A phenylalanine in a loop, flanked by helices rich in acidic side chains, marked this site on an ABM domain-containing protein from Mycobacteriaceae. The binder was a nanobody. All structures and effects on binding described here were computed rather than measured, and may be mistaken.

Target sequence: MAITVLLELRFKPESVAAARELFGRALQDTRNFEGNLVTDVIIDEADEAHWIIYERWDSVEHDEAYRAFRAAEGRLVDLPALLAEPAVKTRYLDSDV

Starting nanobody: QVQLVETGGGLVQAGGSLRLSCAASGRTLSAYAVAWFRQAPGTEREFVALIRIAGKTEYADSVKGRFVISRDNDKNMAYLQMNSLKSEDTAIYYCGAIIGAKNLDLTRPEVYQYWGQGTQVTVSS

Structure prediction before any mutation:
Amino acid sequence: MAITVLLELRFKPESVAAARELFGRALQDTRNFEGNLVTDVIIDEADEAHWIIYERWDSVEHDEAYRAFRAAEGRLVDLPALLAEPAVKTRYLDSDV
Amino acid sequence: QVQLVETGGGLVQAGGSLRLSCAASGRTLSAYAVAWFRQAPGTEREFVALIRIAGKTEYADSVKGRFVISRDNDKNMAYLQMNSLKSEDTAIYYCGAIIGAKNLDLTRPEVYQYWGQGTQVTVSS
Repeated sequence: MAITVLLELRFKPESVAAARELFGRALQDTRNFEGNLVTDVIIDEADEAHWIIYERWDSVEHDEAYRAFRAAEGRLVDLPALLAEPAVKTRYLDSDV
Repeated sequence: QVQLVETGGGLVQAGGSLRLSCAASGRTLSAYAVAWFRQAPGTEREFVALIRIAGKTEYADSVKGRFVISRDNDKNMAYLQMNSLKSEDTAIYYCGAIIGAKNLDLTRPEVYQYWGQGTQVTVSS
């Protein structure tokens, strides 16, 4: 069952350009990862350093496999230095509301 | 770095069964597709079976209905259950692993990033 993940990122103001470069490369891997259905970067209109990475995955298992990749071989070693605070990842189910 | 080690090979009579194991270390196997290939003397490495991240499997026609590939991510293992073995199944069996990705032909050996050393399976008549 497909799911949605929101990854909330708050960069240091001086790091936004570096963040664009880092994620421009990193998200190529994300979009090519098995089970990724959608990956979009959306940026707060009032704060260019505040991003949401909108992701859809074919299953929870695919999302978990992708996170294991990012924890190991796919680790973004330069990301922590660009953040003003830790990233926040939240998984959401679809609703019929 | 993923290190792969195959075990479970050996000598078996035709009609018998063996279970091969592929143990991974260094990284969790959960982000990887895993496959078994085999190679007999004087031949190229031949696709046998593969299992994707979410458990979807594919088999070579020559082994369908006789072999079952599986994985256990908690143990960092993949397995090949080989039943109704035939003399033509005699070969060195290799496990291979690659980060799960779209649009790759996983039946081709050249796409795999990591390989084990292989384990010999010999089927006597």

Numbering ran sequentially along each chain, without an antibody scheme. At the start, the target's loop phenylalanine, Phe33, lay against the binder's Ile53 in CDR2 and Ile99 and Lys102 in CDR3. The binder's Ala31 and Ile99 met target Phe69, while its Tyr32 and Tyr114 hydrogen-bonded to target Glu73. Each variant was made from the best design so far, called the parent.

With glycine in place of Ala54 in CDR2 and phenylalanine in place of Gly100 in CDR3, the modelled interface held level. The new ring packed against target Asp29, Asn32, Phe33 and Phe69, but Gly54 only grazed target His62, where alanine had rested, and binder Ile53 left target Ala65. Gains and losses may have cancelled, and neither change was kept.

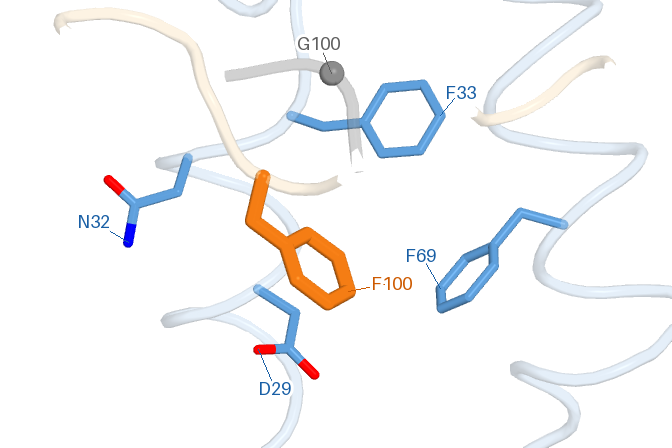
Phenylalanine (orange) in place of Gly100 (gray, old binder laid onto the new pose), with target Asp29, Asn32, Phe33 and Phe69 in blue. The close-ups each come from a single predicted structure, whose polar contacts are dashed; some don't hold up in repeat predictions, and the text doesn't count them.

Asparagine in place of Ser30 in CDR1, together with phenylalanine in place of Ala54, made the modelled interface deteriorate sharply. In the parent, Ser30 had skimmed target Ala65 and Ala68, and Ala54 had sat against target His62. The variant could not be placed reliably and was dropped, so crowding by the ring remained a guess.

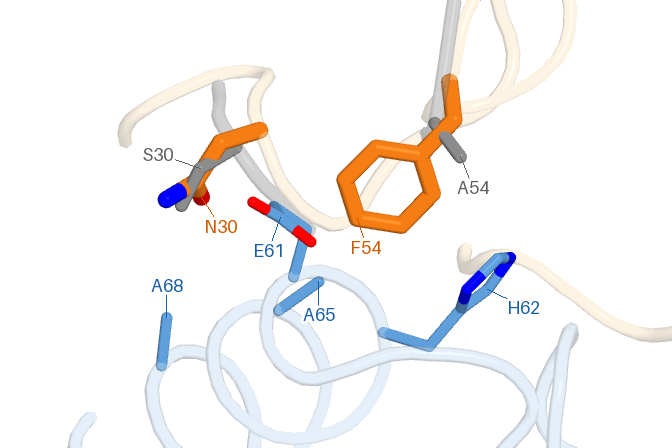
Phenylalanine in place of Ala54 and asparagine in place of Ser30, with target Glu61, His62, Ala65 and Ala68.

A variant with isoleucine in place of Ala54 and arginine in place of Gly100 also showed a severe deterioration of the modelled interface. Both changes put bulk where small residues had faced the target, but no dependable arrangement emerged to show which was responsible. The starting design remained the parent.

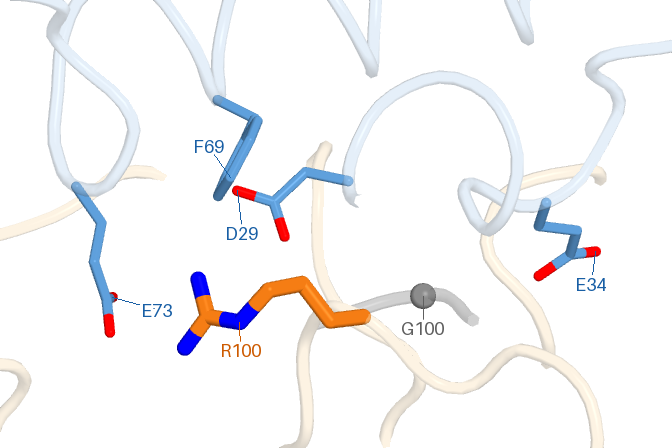
Arginine in place of Gly100, laid onto the earlier pose, with target Asp29, Glu34, Phe69 and Glu73.

Lysine in place of Arg52 in CDR2 improved the modelled interface. Both positively charged side chains packed against target Glu34, but with lysine the neighbouring binder residue, Ile53, gained a backbone hydrogen bond to that glutamate. The slimmer side chain may have let the loop settle more closely. This variant became the parent.

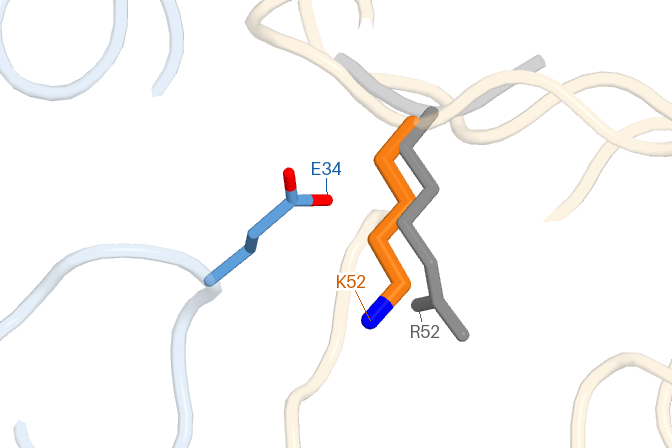
Lysine in place of Arg52, with target Glu34.

With leucine in place of Arg27 in CDR1 and phenylalanine in place of Gly100, the modelled interface improved, and both changes were carried forward. Position 100 traded a backbone hydrogen bond with target Glu34 for packing against target Asp29, Asn32, Phe33 and Phe69, a partly aromatic surface suited to a nonpolar ring. Leu27 largely gave up arginine's contact with target Ala72 and Glu73. Binder Tyr32 and Tyr114 lost their hydrogen bonds to that glutamate, while binder Thr28 bonded to it and packed against target Ala68. This variant alone could not divide the credit.

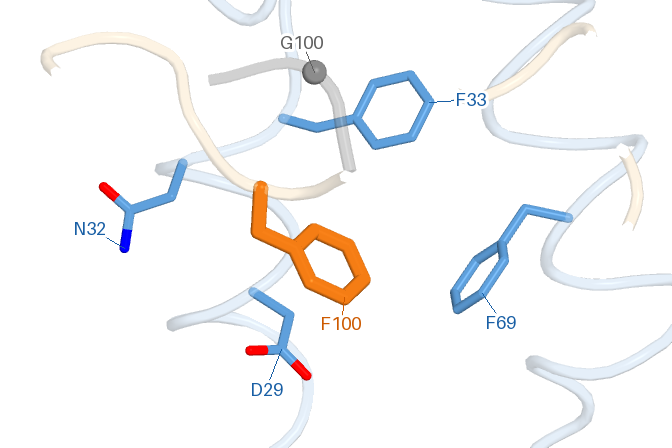
Phenylalanine in place of Gly100, the old binder laid onto the new pose, with target Asp29, Asn32, Phe33 and Phe69.

Isoleucine in place of Ser30 and arginine in place of Lys52 left the modelled interface much as it was. Ile30 merely brushed target Ala65 and Ala68, as serine had, and Arg52 still leaned on target Glu34. Binder Tyr32 regained its bond to target Glu73, while binder Ile53 slipped off target Ala65. The parent was retained.

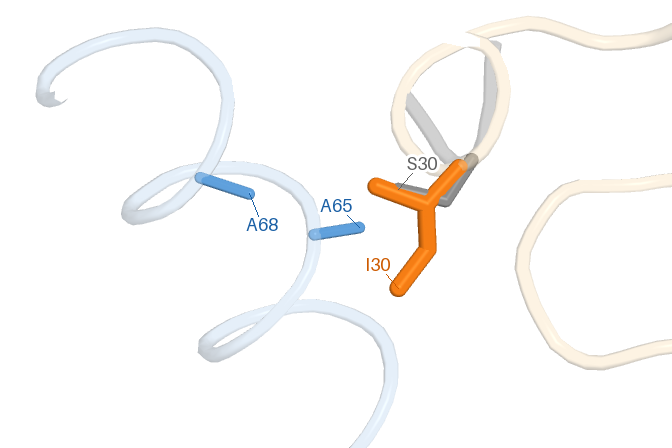
Isoleucine in place of Ser30, with target Ala65 and Ala68.

When tyrosine stood in place of Phe100, the modelled interface deteriorated. The ring met the same target residues, so the contacts did not explain the result. Possibly the added hydroxyl was partly buried without a hydrogen-bond partner. Phenylalanine stayed.

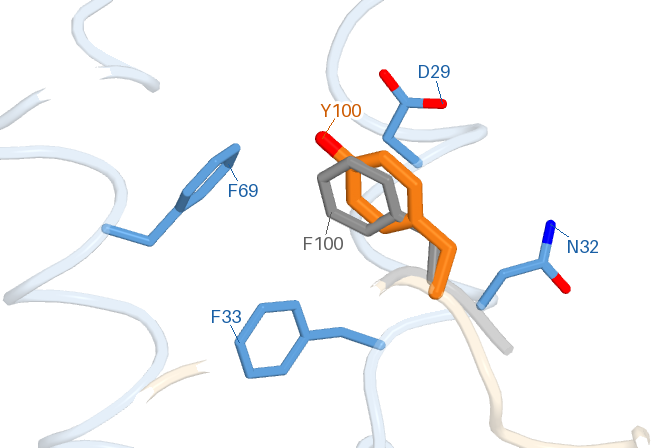
Tyrosine in place of Phe100, with target Asp29, Asn32, Phe33 and Phe69.

Asparagine in place of the binder's Tyr32, with methionine in place of Phe100, caused the modelled interface to deteriorate. Methionine reached target Asp29 and Asn32 but not Phe33 or Phe69, and the shortened CDR1 residue lost its faint contact with target Glu73. Binder Ala54 also left target His62. Lost aromatic packing was a plausible cause, though the changes were not separated, and neither was kept.

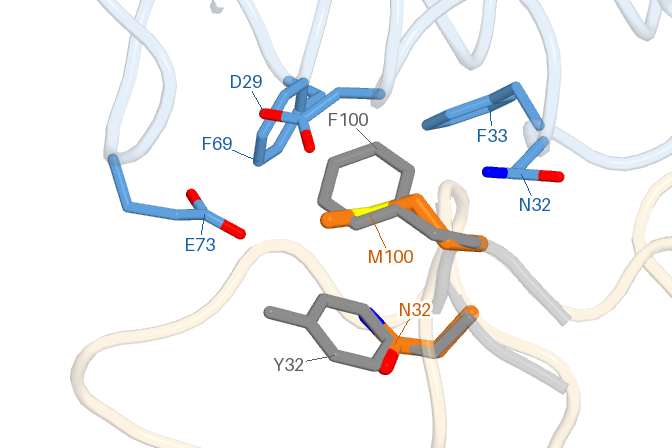
Methionine in place of Phe100 and asparagine in place of Tyr32, with target Asp29, Asn32, Phe33, Phe69 and Glu73.

With isoleucine in place of Leu27 and aspartate in place of Ala31, both in CDR1, the modelled interface deteriorated greatly. The variant had no trustworthy placement and was set aside. Leu27 had hardly reached the target, whereas Ala31 had rested on target Phe33, so a charge pressed against that ring seemed the likelier cause.

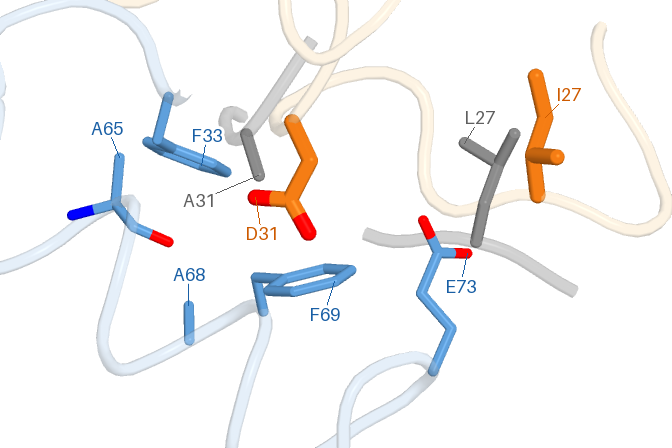
Aspartate in place of Ala31 and isoleucine in place of Leu27, with target Phe33, Ala65, Ala68, Phe69 and Glu73.

Leucine in place of Ala54 and asparagine in place of Phe100 brought a steep deterioration of the modelled interface. Leucine reached target Glu61 as well as His62, and asparagine hydrogen-bonded to target Asp29. However, position 100 lost target Phe33 and Phe69, and binder Ile53 came away from target Phe33 and Ala65. The new contacts apparently could not replace this nonpolar packing, and the parent stood.

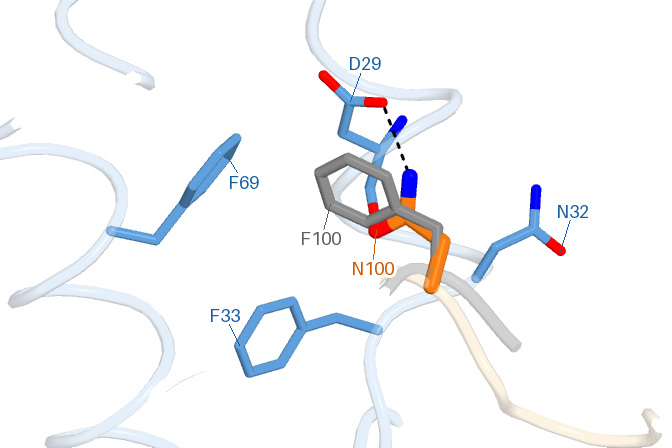
Asparagine in place of Phe100, with target Asp29, Asn32, Phe33 and Phe69.

Given tyrosine in place of both Ser30 and Ile99, the modelled interface deteriorated markedly. Tyr30 gained packing against target Ala65 and Ala68, but Tyr99 held only target Phe69, where isoleucine had also held Phe33. Binder Ala31 lost target Phe33 too, suggesting that the larger CDR3 side chain disturbed the fit around that ring. Both changes were discarded.

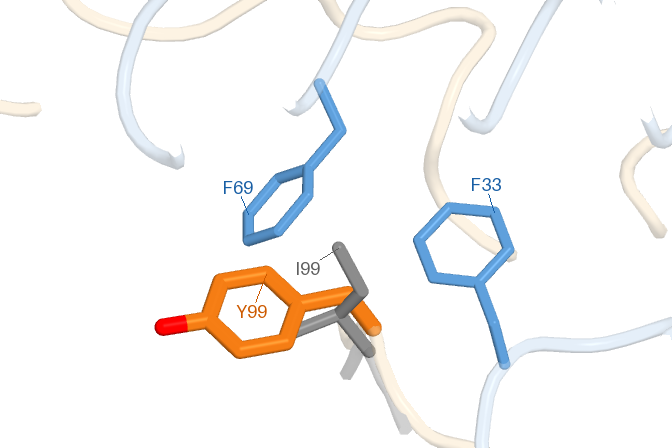
Tyrosine in place of Ile99, with target Phe33 and Phe69.

Arginine in place of Lys52, paired with tryptophan in place of Ala54, made the modelled interface deteriorate heavily, and neither was adopted. Arginine formed a salt bridge with target Glu34 and tryptophan lay against target His62, but binder Ile53 lost its backbone bond to the same glutamate. Since arginine had been tolerated earlier, the bulk of tryptophan was the stronger suspect.

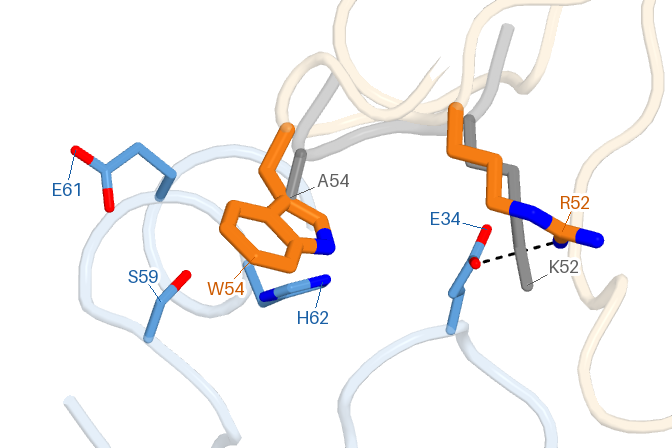
Tryptophan in place of Ala54 and arginine in place of Lys52, with target Glu34, Ser59, Glu61 and His62.

With arginine in place of Ser30 and valine in place of Ile98 in CDR3, the modelled interface improved. Where serine had scarcely reached the helix, arginine packed along target Glu64 and Ala68 and formed a salt bridge with the glutamate. Position 98 made no lasting target contact before or after. The charge pairing offered the visible explanation, though an indirect effect of valine could not be excluded. Both changes entered the parent.

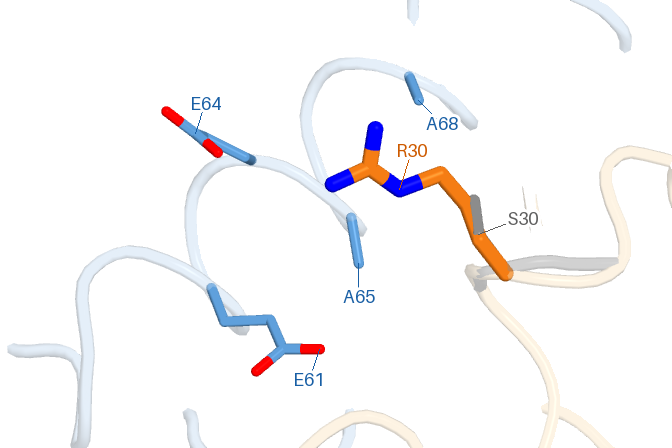
Arginine in place of Ser30, with target Glu61, Glu64, Ala65 and Ala68.

Proline in place of both Thr28 and Ile53 led to a drastic deterioration of the modelled interface, with no reliable placement. In the parent, which was kept, these residues made backbone hydrogen bonds to target Glu73 and Glu34, respectively. Proline lacks an amide hydrogen and restricts the backbone, so it may have disrupted either loop.

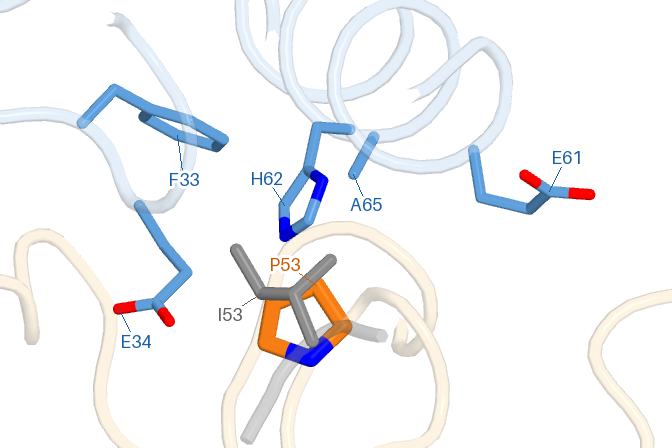
Proline in place of Ile53, with target Phe33, Glu34, Glu61, His62 and Ala65.

Phenylalanine in place of Leu27 and valine in place of Thr28 made no appreciable difference to the modelled interface. Valine kept the backbone bond to target Glu73 but lost threonine's side-chain bond and its contact with target Ala68. Perhaps in compensation, Phe27 packed against that glutamate and binder Tyr32 bonded to it. The parent was unchanged.

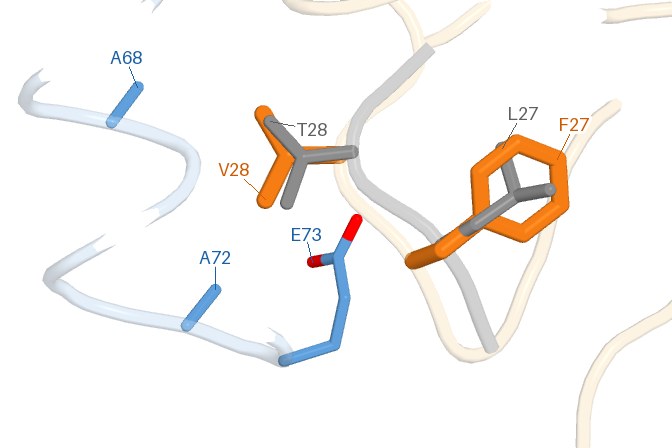
Valine in place of Thr28 and phenylalanine in place of Leu27, with target Ala68, Ala72 and Glu73.

With glycine in place of Phe100, the modelled interface deteriorated sharply. The backbone bond to target Glu34 returned, but the packing against target Asp29, Asn32, Phe33 and Phe69 vanished. Binder Thr28 also lost target Ala68 and Glu73, although binder Tyr32 re-engaged the latter. This single change isolated the value of the ring, which seemed also to help position CDR1, and Phe100 was retained.

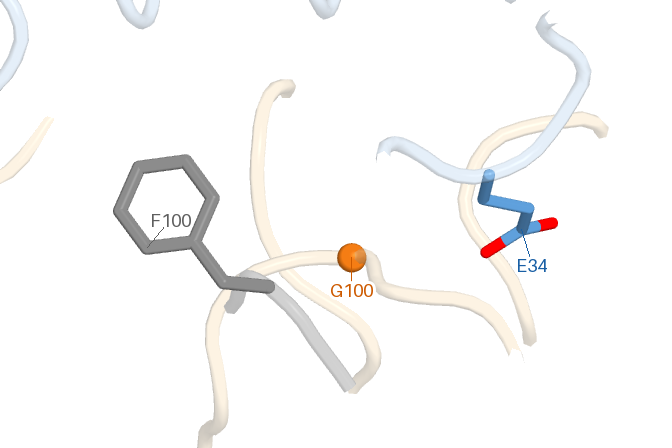
Glycine in place of Phe100, the old binder laid onto the new pose, with target Glu34.

The best design carried leucine in place of Arg27, arginine in place of Ser30, lysine in place of Arg52, valine in place of Ile98 and phenylalanine in place of Gly100. Its modelled interface was greatly improved over the start and was predicted with confidence.

Final nanobody: QVQLVETGGGLVQAGGSLRLSCAASGLTLRAYAVAWFRQAPGTEREFVALIKIAGKTEYADSVKGRFVISRDNDKNMAYLQMNSLKSEDTAIYYCGAVIFAKNLDLTRPEVYQYWGQGTQVTVSS

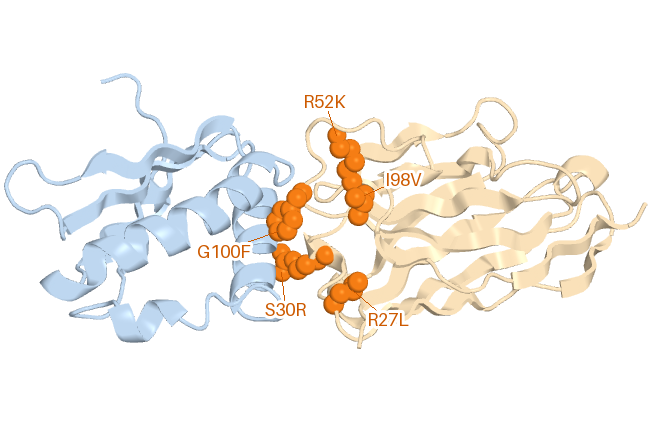
The whole final complex, with the target pale blue, the binder pale orange and side chains that differ from the start as orange spheres.

Overall, the predictions favored nonpolar cover for target Phe33 and Phe69, supplied by the binder's Ala31, Ile53, Ile99 and Phe100. At position 100, phenylalanine outperformed tyrosine and glycine in direct comparisons. Around this core, they favored binder Lys52 beside target Glu34 and, less certainly, binder Arg30 paired with target Glu64. Hydrogen bonds completed the interface, linking binder Thr28 to target Glu73, binder Ile53 to target Glu34, and the unvaried binder Ala101 and Lys102 to the target backbone around Asn32. The changes to avoid, though seen only alongside others, were bulky side chains at binder position 54, aspartate at 31, tyrosine at 99, methionine or asparagine at 100, and proline at 28 or 53.